# Mutating a minibinder against an HxlR-family regulator

The site on this actinomycete HxlR-family transcriptional regulator posed a mixed chemical problem: arginines, which need polar partners if buried, lay among prolines, valines and a phenylalanine, which offer nonpolar surface. A 90-residue helical minibinder had to accommodate both. All structures and binding outcomes here were computed from models, and none was measured.

Target sequence: MFDGCAEPTSIPVRVGDKWTAQILVCLKDAPRRFNELRRPLKRLTPKVLSESLRSLERNGFVSRTVYGEQPPHVEYALTPLGRSLLEPLAVACAWSREHGEELTRARAAYEAGGRTAPE

Starting binder: SNEEEIKEIMEELKEKLRDIYKILLEIYKKVEDKEIRDIIVDQLDIIRFFLEDDDPDELEDMIEFYVKMKRFLFLHKNGDDELIKKLFSQ

Folding the sequences together gives this model.
């Protein structure tokens, strides 16, 4: 009955945090330095951006290259694996955009009903 | 005004961060441990971000980062690089 569900992957696939899609899109066309990523993502603190980039590197989606000049600096780029996520993420983003008002209304109606009121 | 006071504090912090930037570069030249070198390079990027930033809403993040940098320098001065790796590694 649950044949597809009965075979978990041997590698836990973590798409990442809520900033993953935005970071990968920023890297779509070129390698970027830290400040080049932070500028368009103003709501992302430097701490969170640094942590997200480290996680993406750990999971094999982003490569990090240090250029040893004075001073040294870092560039981040998509790996082939990271680039392969652009299409799935675009599909998910398109779905979210199409259903965004419905999702917002459902959430608001539930909150107004008091069923998820925080304790 | 409160916004003007915040910006004055931020400019003071930027001067302290410029001093830390120079110290981190000196440490970078002398340290051979790759993990410590990578940690330093990441901090240099964050300092460069704060030095270019004028958004007063980021004062709390600047202060938190400044405190973290003072902790880095203290630990390194005392030879506690292994603790640095632990605290700065994710």
């Amino acid at each position: 009955m649950f044949d597809g569900c009965a075979e978990p992957t041997s590698i836990p696939v973590r798409v990442g945090d809520k900033w993953t899609a935005q970071i990968l899109v920023c890297l779509k066309d070129a390698p970027r330095r830290f400040n080049e990523l932070r500028r368009p993502l103003k709501r992302l603190t430097p701490k969170v951006l640094s942590e997200s980039l480290r996680s993406l590197e750990r999971n094999g989606f982003v490569s990090r290259t240090v250029y040893g000049e004075q001073p040294p600096h870092v560039e981040y780029a998509l790996t082939p694996l990271g680039r392969s996520l652009l299409e799935p993420l675009a599909v998910a983003c398109a779905w979210s955009r199409e259903h965004g008002e419905e999702l917002t209304r459902a959430r608001a109606a539930y909150e107004a009903g008091g069923r998820t009121a925080p304790e | 005004s409160n916004e003007e006071e915040i910006k004055e504090i931020m400019e003071e912090l930027k001067e302290k961060l410029r001093d830390i930037y120079k110290i981190l570069l000196e440490i970078y030249k002398k340290v051979e441990d790759k993990e410590i070198r990578d940690i330093i390079v990441d901090q240099l990027d964050i300092i460069r971000f704060f030095l270019e930033d004028d958004d007063p809403d980021e004062l709390e993040d600047m202060i938190e980062f400044y405190v973290k940098m003072k902790r880095f320098l203290f630990l390194h001065k005392n030879g506690d690089d292994e603790l640095i790796k632990k605290l700065f590694s994710q």

Each variant was built on and compared with the baseline, the best design up to then. Mutations always refer to the binder.

## p.Glu52Trp/p.Glu58Asp

Glu52 hydrogen-bonded to target Asn35, and Glu58 formed a salt bridge with target Arg38. The predicted effect on affinity was negligible, so the baseline stood. Trp52 only grazed target Arg39, while Asp58 kept the bridge, suggesting that a shorter acid sufficed.

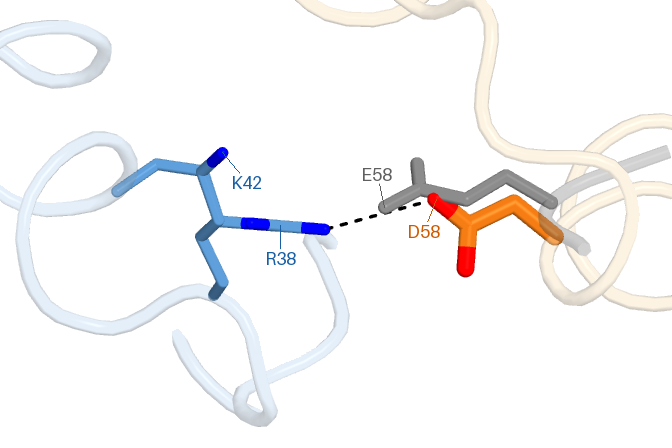
p.Glu58Asp near target Arg38 and Lys42, with the old side chain gray, the new orange and target residues blue. Dashes in these pictures mark polar contacts in a single prediction; the text goes by what most predictions agree on, which may be fewer bonds.

## p.Tyr28Val/p.Asp42Asn

Tyr28 lay against target Pro72, and Asp42 paired with target Arg54 and Arg64. With both mutations, the complex was expected to be far less stable. No reliable placement emerged, so the cost of losing the ring could not be separated from that of losing the charge.

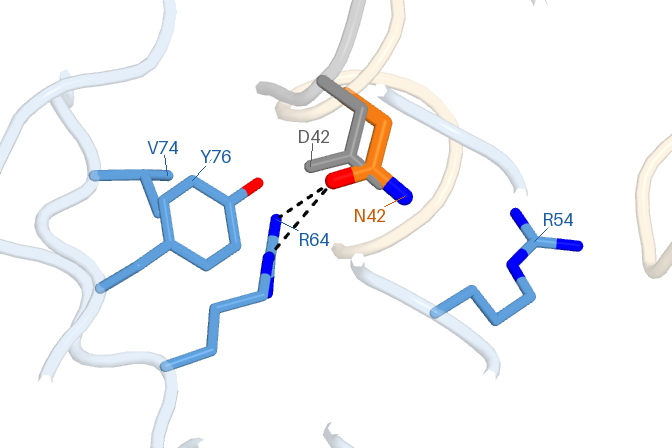
p.Asp42Asn with target Arg54, Arg64, Val74 and Tyr76.

## p.Tyr28Gly/p.Val41Thr

Tyr28 covered target Pro72, and Val41 nestled among target Val66, Pro72, His73 and Val74. Modelled binding was reduced, tentatively. Gly28 made no lasting contact, and Thr41 retained only Pro72 and Val74. Both mutations probably left this largely nonpolar patch less well covered.

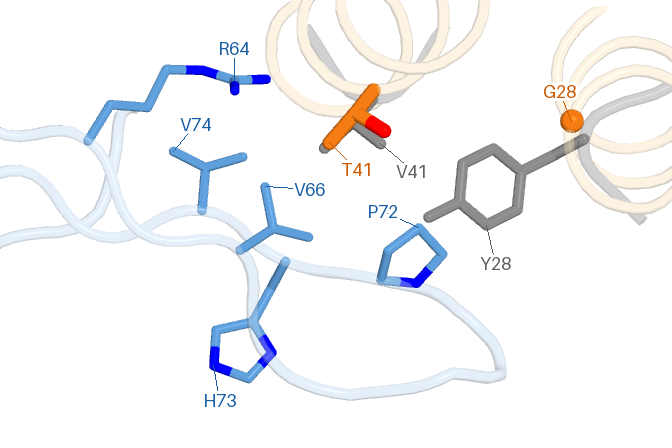
p.Val41Thr and p.Tyr28Gly around target Val66, Pro72, His73 and Val74.

## p.Phe49Ser/p.Asn78Gln

Phe49 rested against target Arg38 and Pro46; Asn78 had no regular target partner. The predicted effect on affinity was beneficial, and this became the baseline.

Ser49 touched target Phe34 and Pro46 and hydrogen-bonded to target Asn35 and Arg38. Binder Ile46 also reached target Ser50, and binder Asp53 paired with Arg38. Gln78 stayed out of contact. A small polar residue plausibly let the surfaces close together, although this variant did not isolate it.

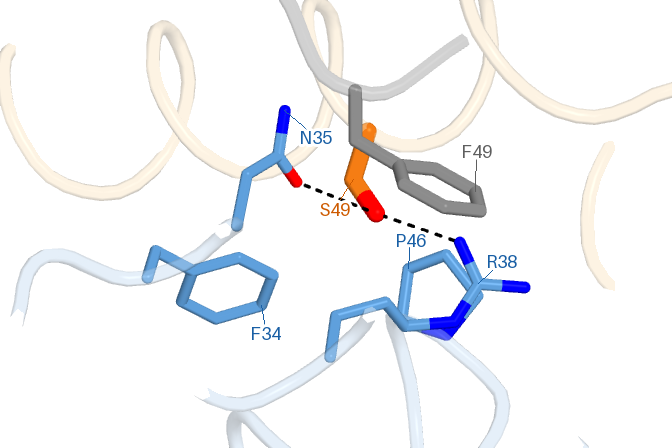
p.Phe49Ser among target Phe34, Asn35, Arg38 and Pro46.

## p.Glu64Asp/p.Val67Lys

In helix 3, Glu64 formed a salt bridge with target Lys47, while Val67 made no consistent contact. The mutated complex was expected to be more stable, and both mutations were carried forward. Neither new residue touched the target steadily, so the contacts did not explain the gain.

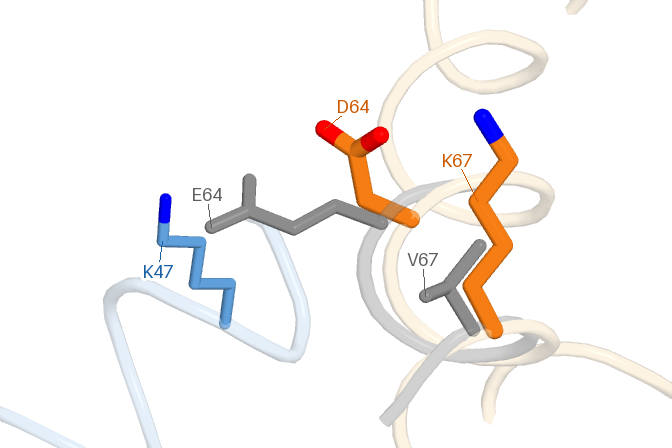
p.Glu64Asp and p.Val67Lys with target Lys47.

## p.Tyr21Lys/p.Phe50Met

Tyr21 only brushed target Pro71, and Phe50 leaned on target Pro46. Predicted binding was tentatively unchanged, and the baseline stayed. Lys21 lost its marginal contact, while Met50 kept Pro46, suggesting that position 50 did not need an aromatic ring.

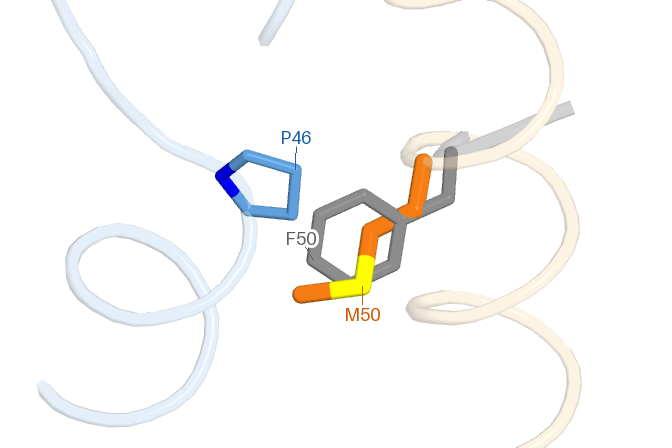
p.Phe50Met beside target Pro46.

## p.Tyr28Ser/p.Ser89Gly

Tyr28 sat against target Pro72, and Ser89 skimmed target Arg54. The computed effect on affinity was detrimental. Gly89 still skimmed Arg54, but Ser28 scarcely reached Pro72. Binder Leu44 also lost Pro72, and binder Arg37 lost its bridge to target Glu69. As in the other variants that shrank Tyr28, the missing ring may have loosened the hold on this loop.

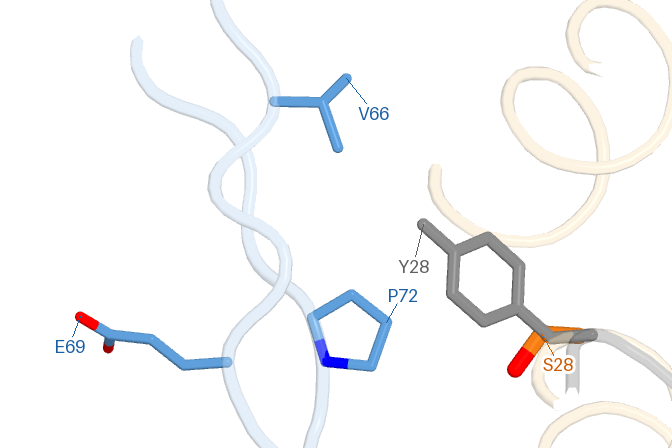
p.Tyr28Ser near target Val66, Glu69 and Pro72.

## p.Leu44Asp/p.Arg48Ser

Leu44 touched target Pro72, and Arg48 hydrogen-bonded to that proline's backbone. With these mutations, a less stable complex was predicted. Asp44 lost contact, Ser48 bonded to target Asn35 instead, and binder Leu25 let go of target Pro71. The new hydrogen bond apparently could not make up for releasing the proline loop.

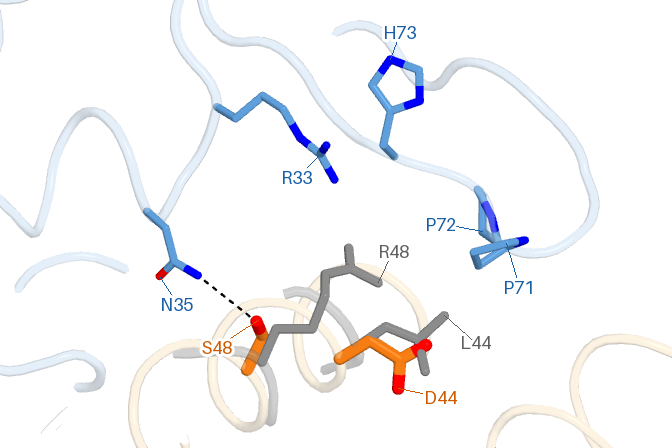
p.Arg48Ser and p.Leu44Asp with target Arg33, Asn35, Pro71, Pro72 and His73.

## p.Val41Ile/p.Asp53Asn

Val41 occupied the patch around target Val66 and Pro72, and Asp53 paired with target Arg38. Modelled binding appeared unchanged, and neither mutation was kept. Ile41 held Val66 and Pro72 but lost target His73 and Val74, while Asn53 hardly met Arg38. The charge at 53 seemed dispensable, perhaps because binder Glu58 also served that arginine.

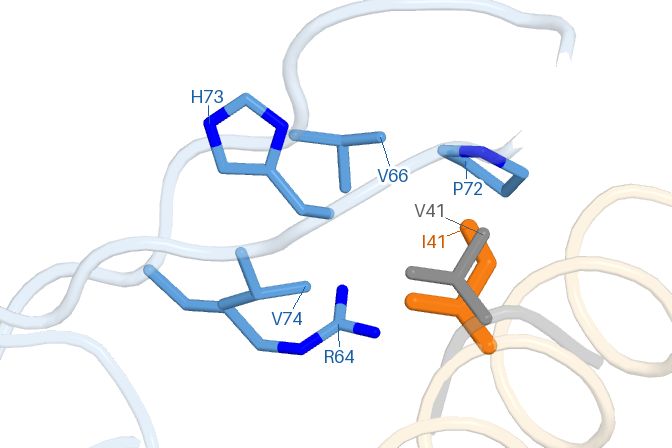
p.Val41Ile among target Arg64, Val66, Pro72, His73 and Val74.

## p.Asp38Trp/p.Val41Ile

Asp38 held target Arg64 through a salt bridge and a backbone hydrogen bond, near Val41 in its nonpolar patch. The predicted effect on affinity was unfavorable. Trp38 lay against target Arg64 and Val66 without those polar bonds, and Ile41 touched target Val66, Pro72 and Val74. Because isoleucine had been tolerated in the previous variant, losing the acid was the likelier cause.

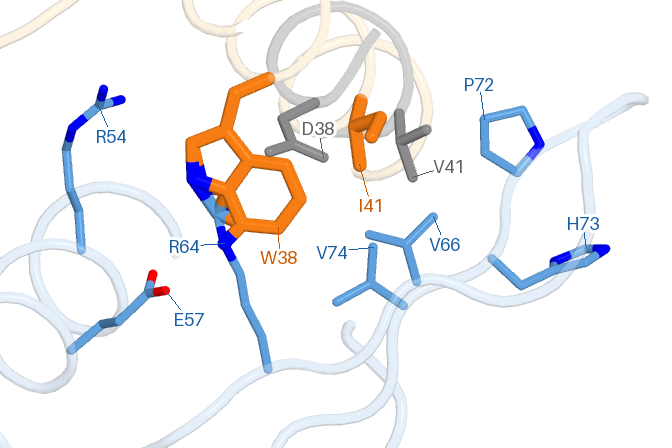
p.Val41Ile and p.Asp38Trp near target Arg64, Val66, Pro72 and Val74.

## p.Asp42Gln/p.Phe88Tyr

Asp42 formed a salt bridge with target Arg64, and Phe88 grazed target Arg54. The resulting complex was expected to be much less stable. Tyr88 gained a backbone hydrogen bond with Arg54, but Gln42 only brushed target Ser50, Arg64 and Tyr76. Binder Asp38 lost close packing with Arg64, and binder Arg37 lost target Glu69. A neutral amide probably could not replace the carboxylate.

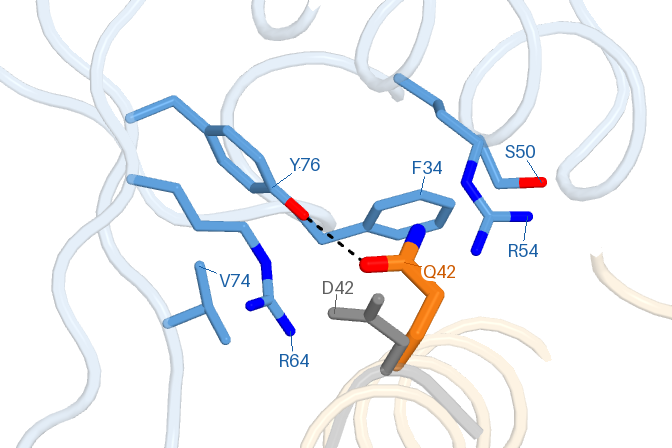
p.Asp42Gln with target Ser50, Arg54, Arg64 and Tyr76.

## p.Leu44Arg/p.Ser49Arg

Leu44 met target Pro72, while Ser49 touched target Phe34 and Pro46 and bonded to target Asn35 and Arg38. Predicted binding fell sharply. The complex could not be modelled with confidence, so any explanation was tentative: long cations may have crowded both sites, with Arg49 also repelling Arg38.

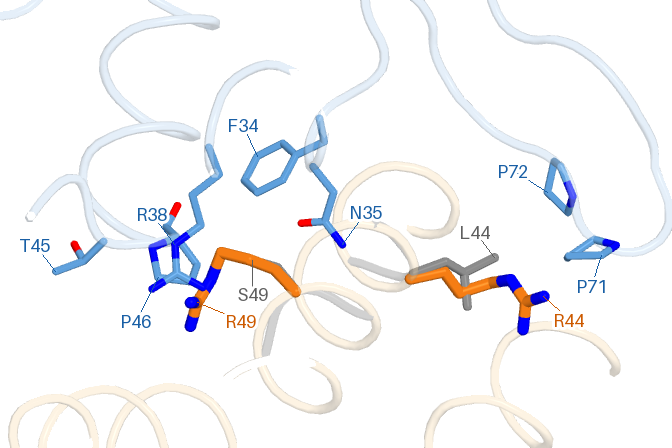
p.Ser49Arg and p.Leu44Arg, overlaid on the baseline pose, with target Phe34, Asn35, Arg38, Pro46 and Pro72.

## p.Asp42Phe/p.Phe50Glu

Asp42 paired with target Arg64, and Phe50 covered target Pro46. The computed effect on affinity was strongly detrimental. Phe42 lay against target Arg54 and Arg64 without offsetting their charge, and Glu50 placed an acid against Pro46. Either mismatch could have contributed, though every variant lacking Asp42 had fared far worse.

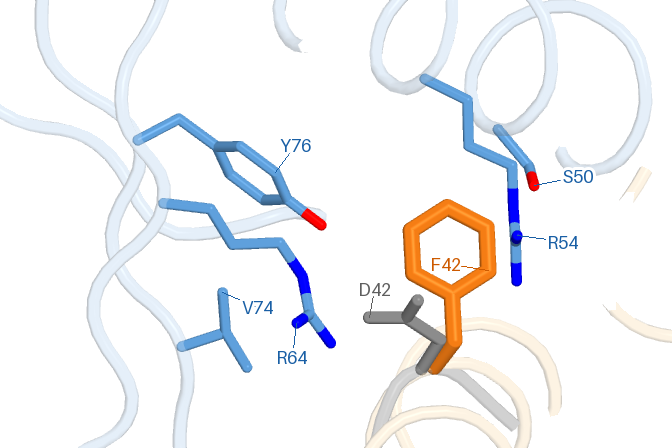
p.Asp42Phe among target Ser50, Arg54, Arg64, Val74 and Tyr76.

## p.Phe50Leu/p.Asp53Phe

Phe50 contacted target Pro46, and Asp53, in the loop after helix 2, paired with target Arg38. With both mutations, a more stable complex was predicted, and this became the baseline.

Leu50 kept Pro46, while Phe53 spread against target Arg38 and Arg39. Binder Lys29 reached target Gln70, though binder Ile46 lost target Phe34. An aromatic face can lie favorably along arginine side chains, which may have outweighed the lost bridge, but leucine's share was not isolated.

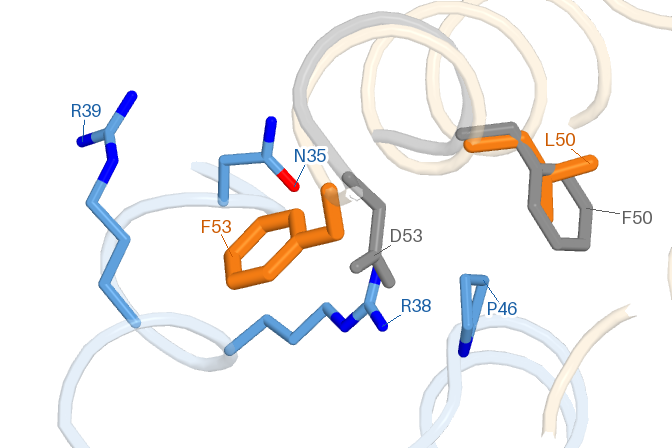
p.Asp53Phe and p.Phe50Leu with target Asn35, Arg38, Arg39 and Pro46.

## p.Asp45Ser/p.Ile46Arg

Asp45 touched target Phe34, and Ile46 touched target Ser50. Modelled binding was tentatively weaker. Ser45 kept Phe34, Arg46 moved against target Pro46 and Lys47, and binder Arg48 lost its bond to the target Pro72 backbone. Removing an acid and adding a base probably suited this positive surface poorly.

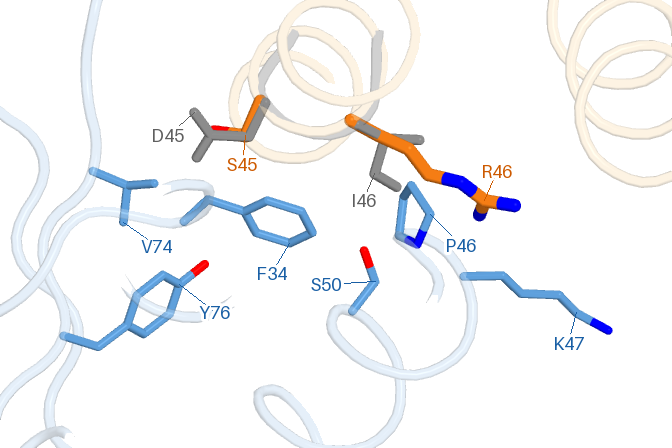
p.Ile46Arg and p.Asp45Ser near target Phe34, Pro46, Lys47 and Ser50.

## p.Arg37Lys/p.Ser49Phe

Arg37 formed a salt bridge with target Glu69, and Ser49 hydrogen-bonded to target Asn35 and Arg38. The predicted effect on affinity was a large loss. Lys37 made no steady contact. Phe49 touched target Asn35, Arg38 and Pro46 without hydrogen bonds, binder Glu52 lost Asn35, and both Glu52 and binder Phe53 lost target Arg39. The restored ring may have wedged the surfaces apart, though the broken bridge could also have mattered.

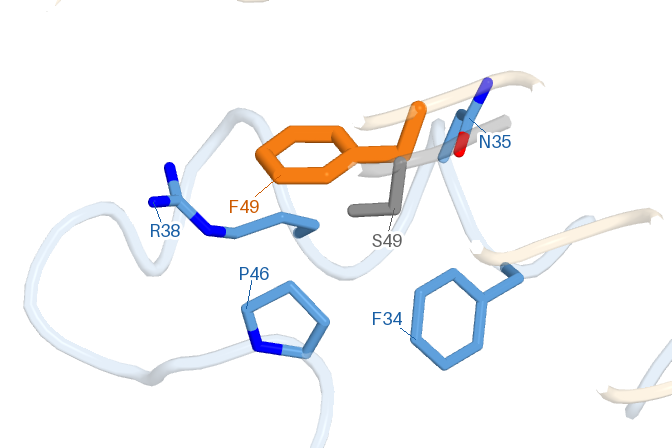
p.Ser49Phe among target Phe34, Asn35, Arg38 and Pro46.

## p.Glu58Asp/p.Glu60Gln

Glu58 paired with target Arg38, while Glu60 had no regular target contact. The complex was expected to be about as stable as before, and the baseline stood. Gln60 remained uninvolved and Asp58 again kept the bridge, suggesting that either acid served.

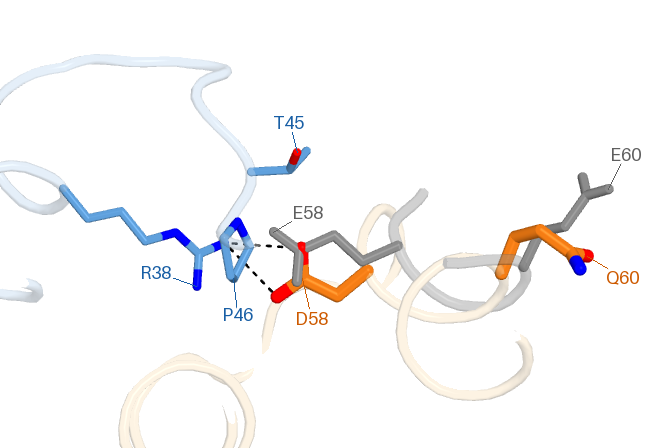
p.Glu58Asp and p.Glu60Gln with target Arg38, Thr45 and Pro46.

## The final design

The best design carried p.Phe49Ser/p.Phe50Leu/p.Asp53Phe/p.Glu64Asp/p.Val67Lys/p.Asn78Gln. Its interface was modelled confidently, and its predicted binding was far better than that of the start.

Final binder: SNEEEIKEIMEELKEKLRDIYKILLEIYKKVEDKEIRDIIVDQLDIIRSLLEFDDPDELEDMIDFYKKMKRFLFLHKQGDDELIKKLFSQ

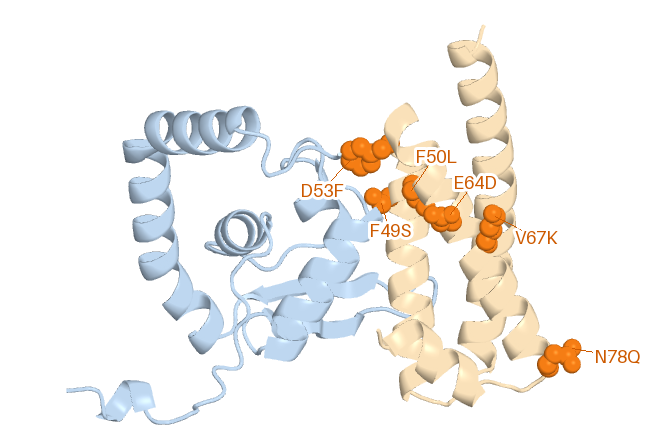
The final complex, with the target pale blue, the binder pale orange and side chains that differ from the start as orange spheres.

## What the predictions favored

Binder helix 2 carried most of the interface. The predictions favored acids at 38 and especially 42, facing target Arg64. Around target Pro72 they favored a large ring at 28, nonpolar residues at 41 and 44, and Arg48 reaching the backbone. The best design also retained Arg37 opposite target Glu69.

Near target Arg38 and Pro46, they favored a small hydrogen-bonding residue at 49, a nonpolar one at 50 and an aromatic at 53, with either acid acceptable at 58.

They disfavored variants that neutralized Asp38 or Asp42, shrank Tyr28, put charge at 44 or 50, placed arginine at 46, or put bulk at 49. Because mutations always came in pairs, each single-position preference remained an inference.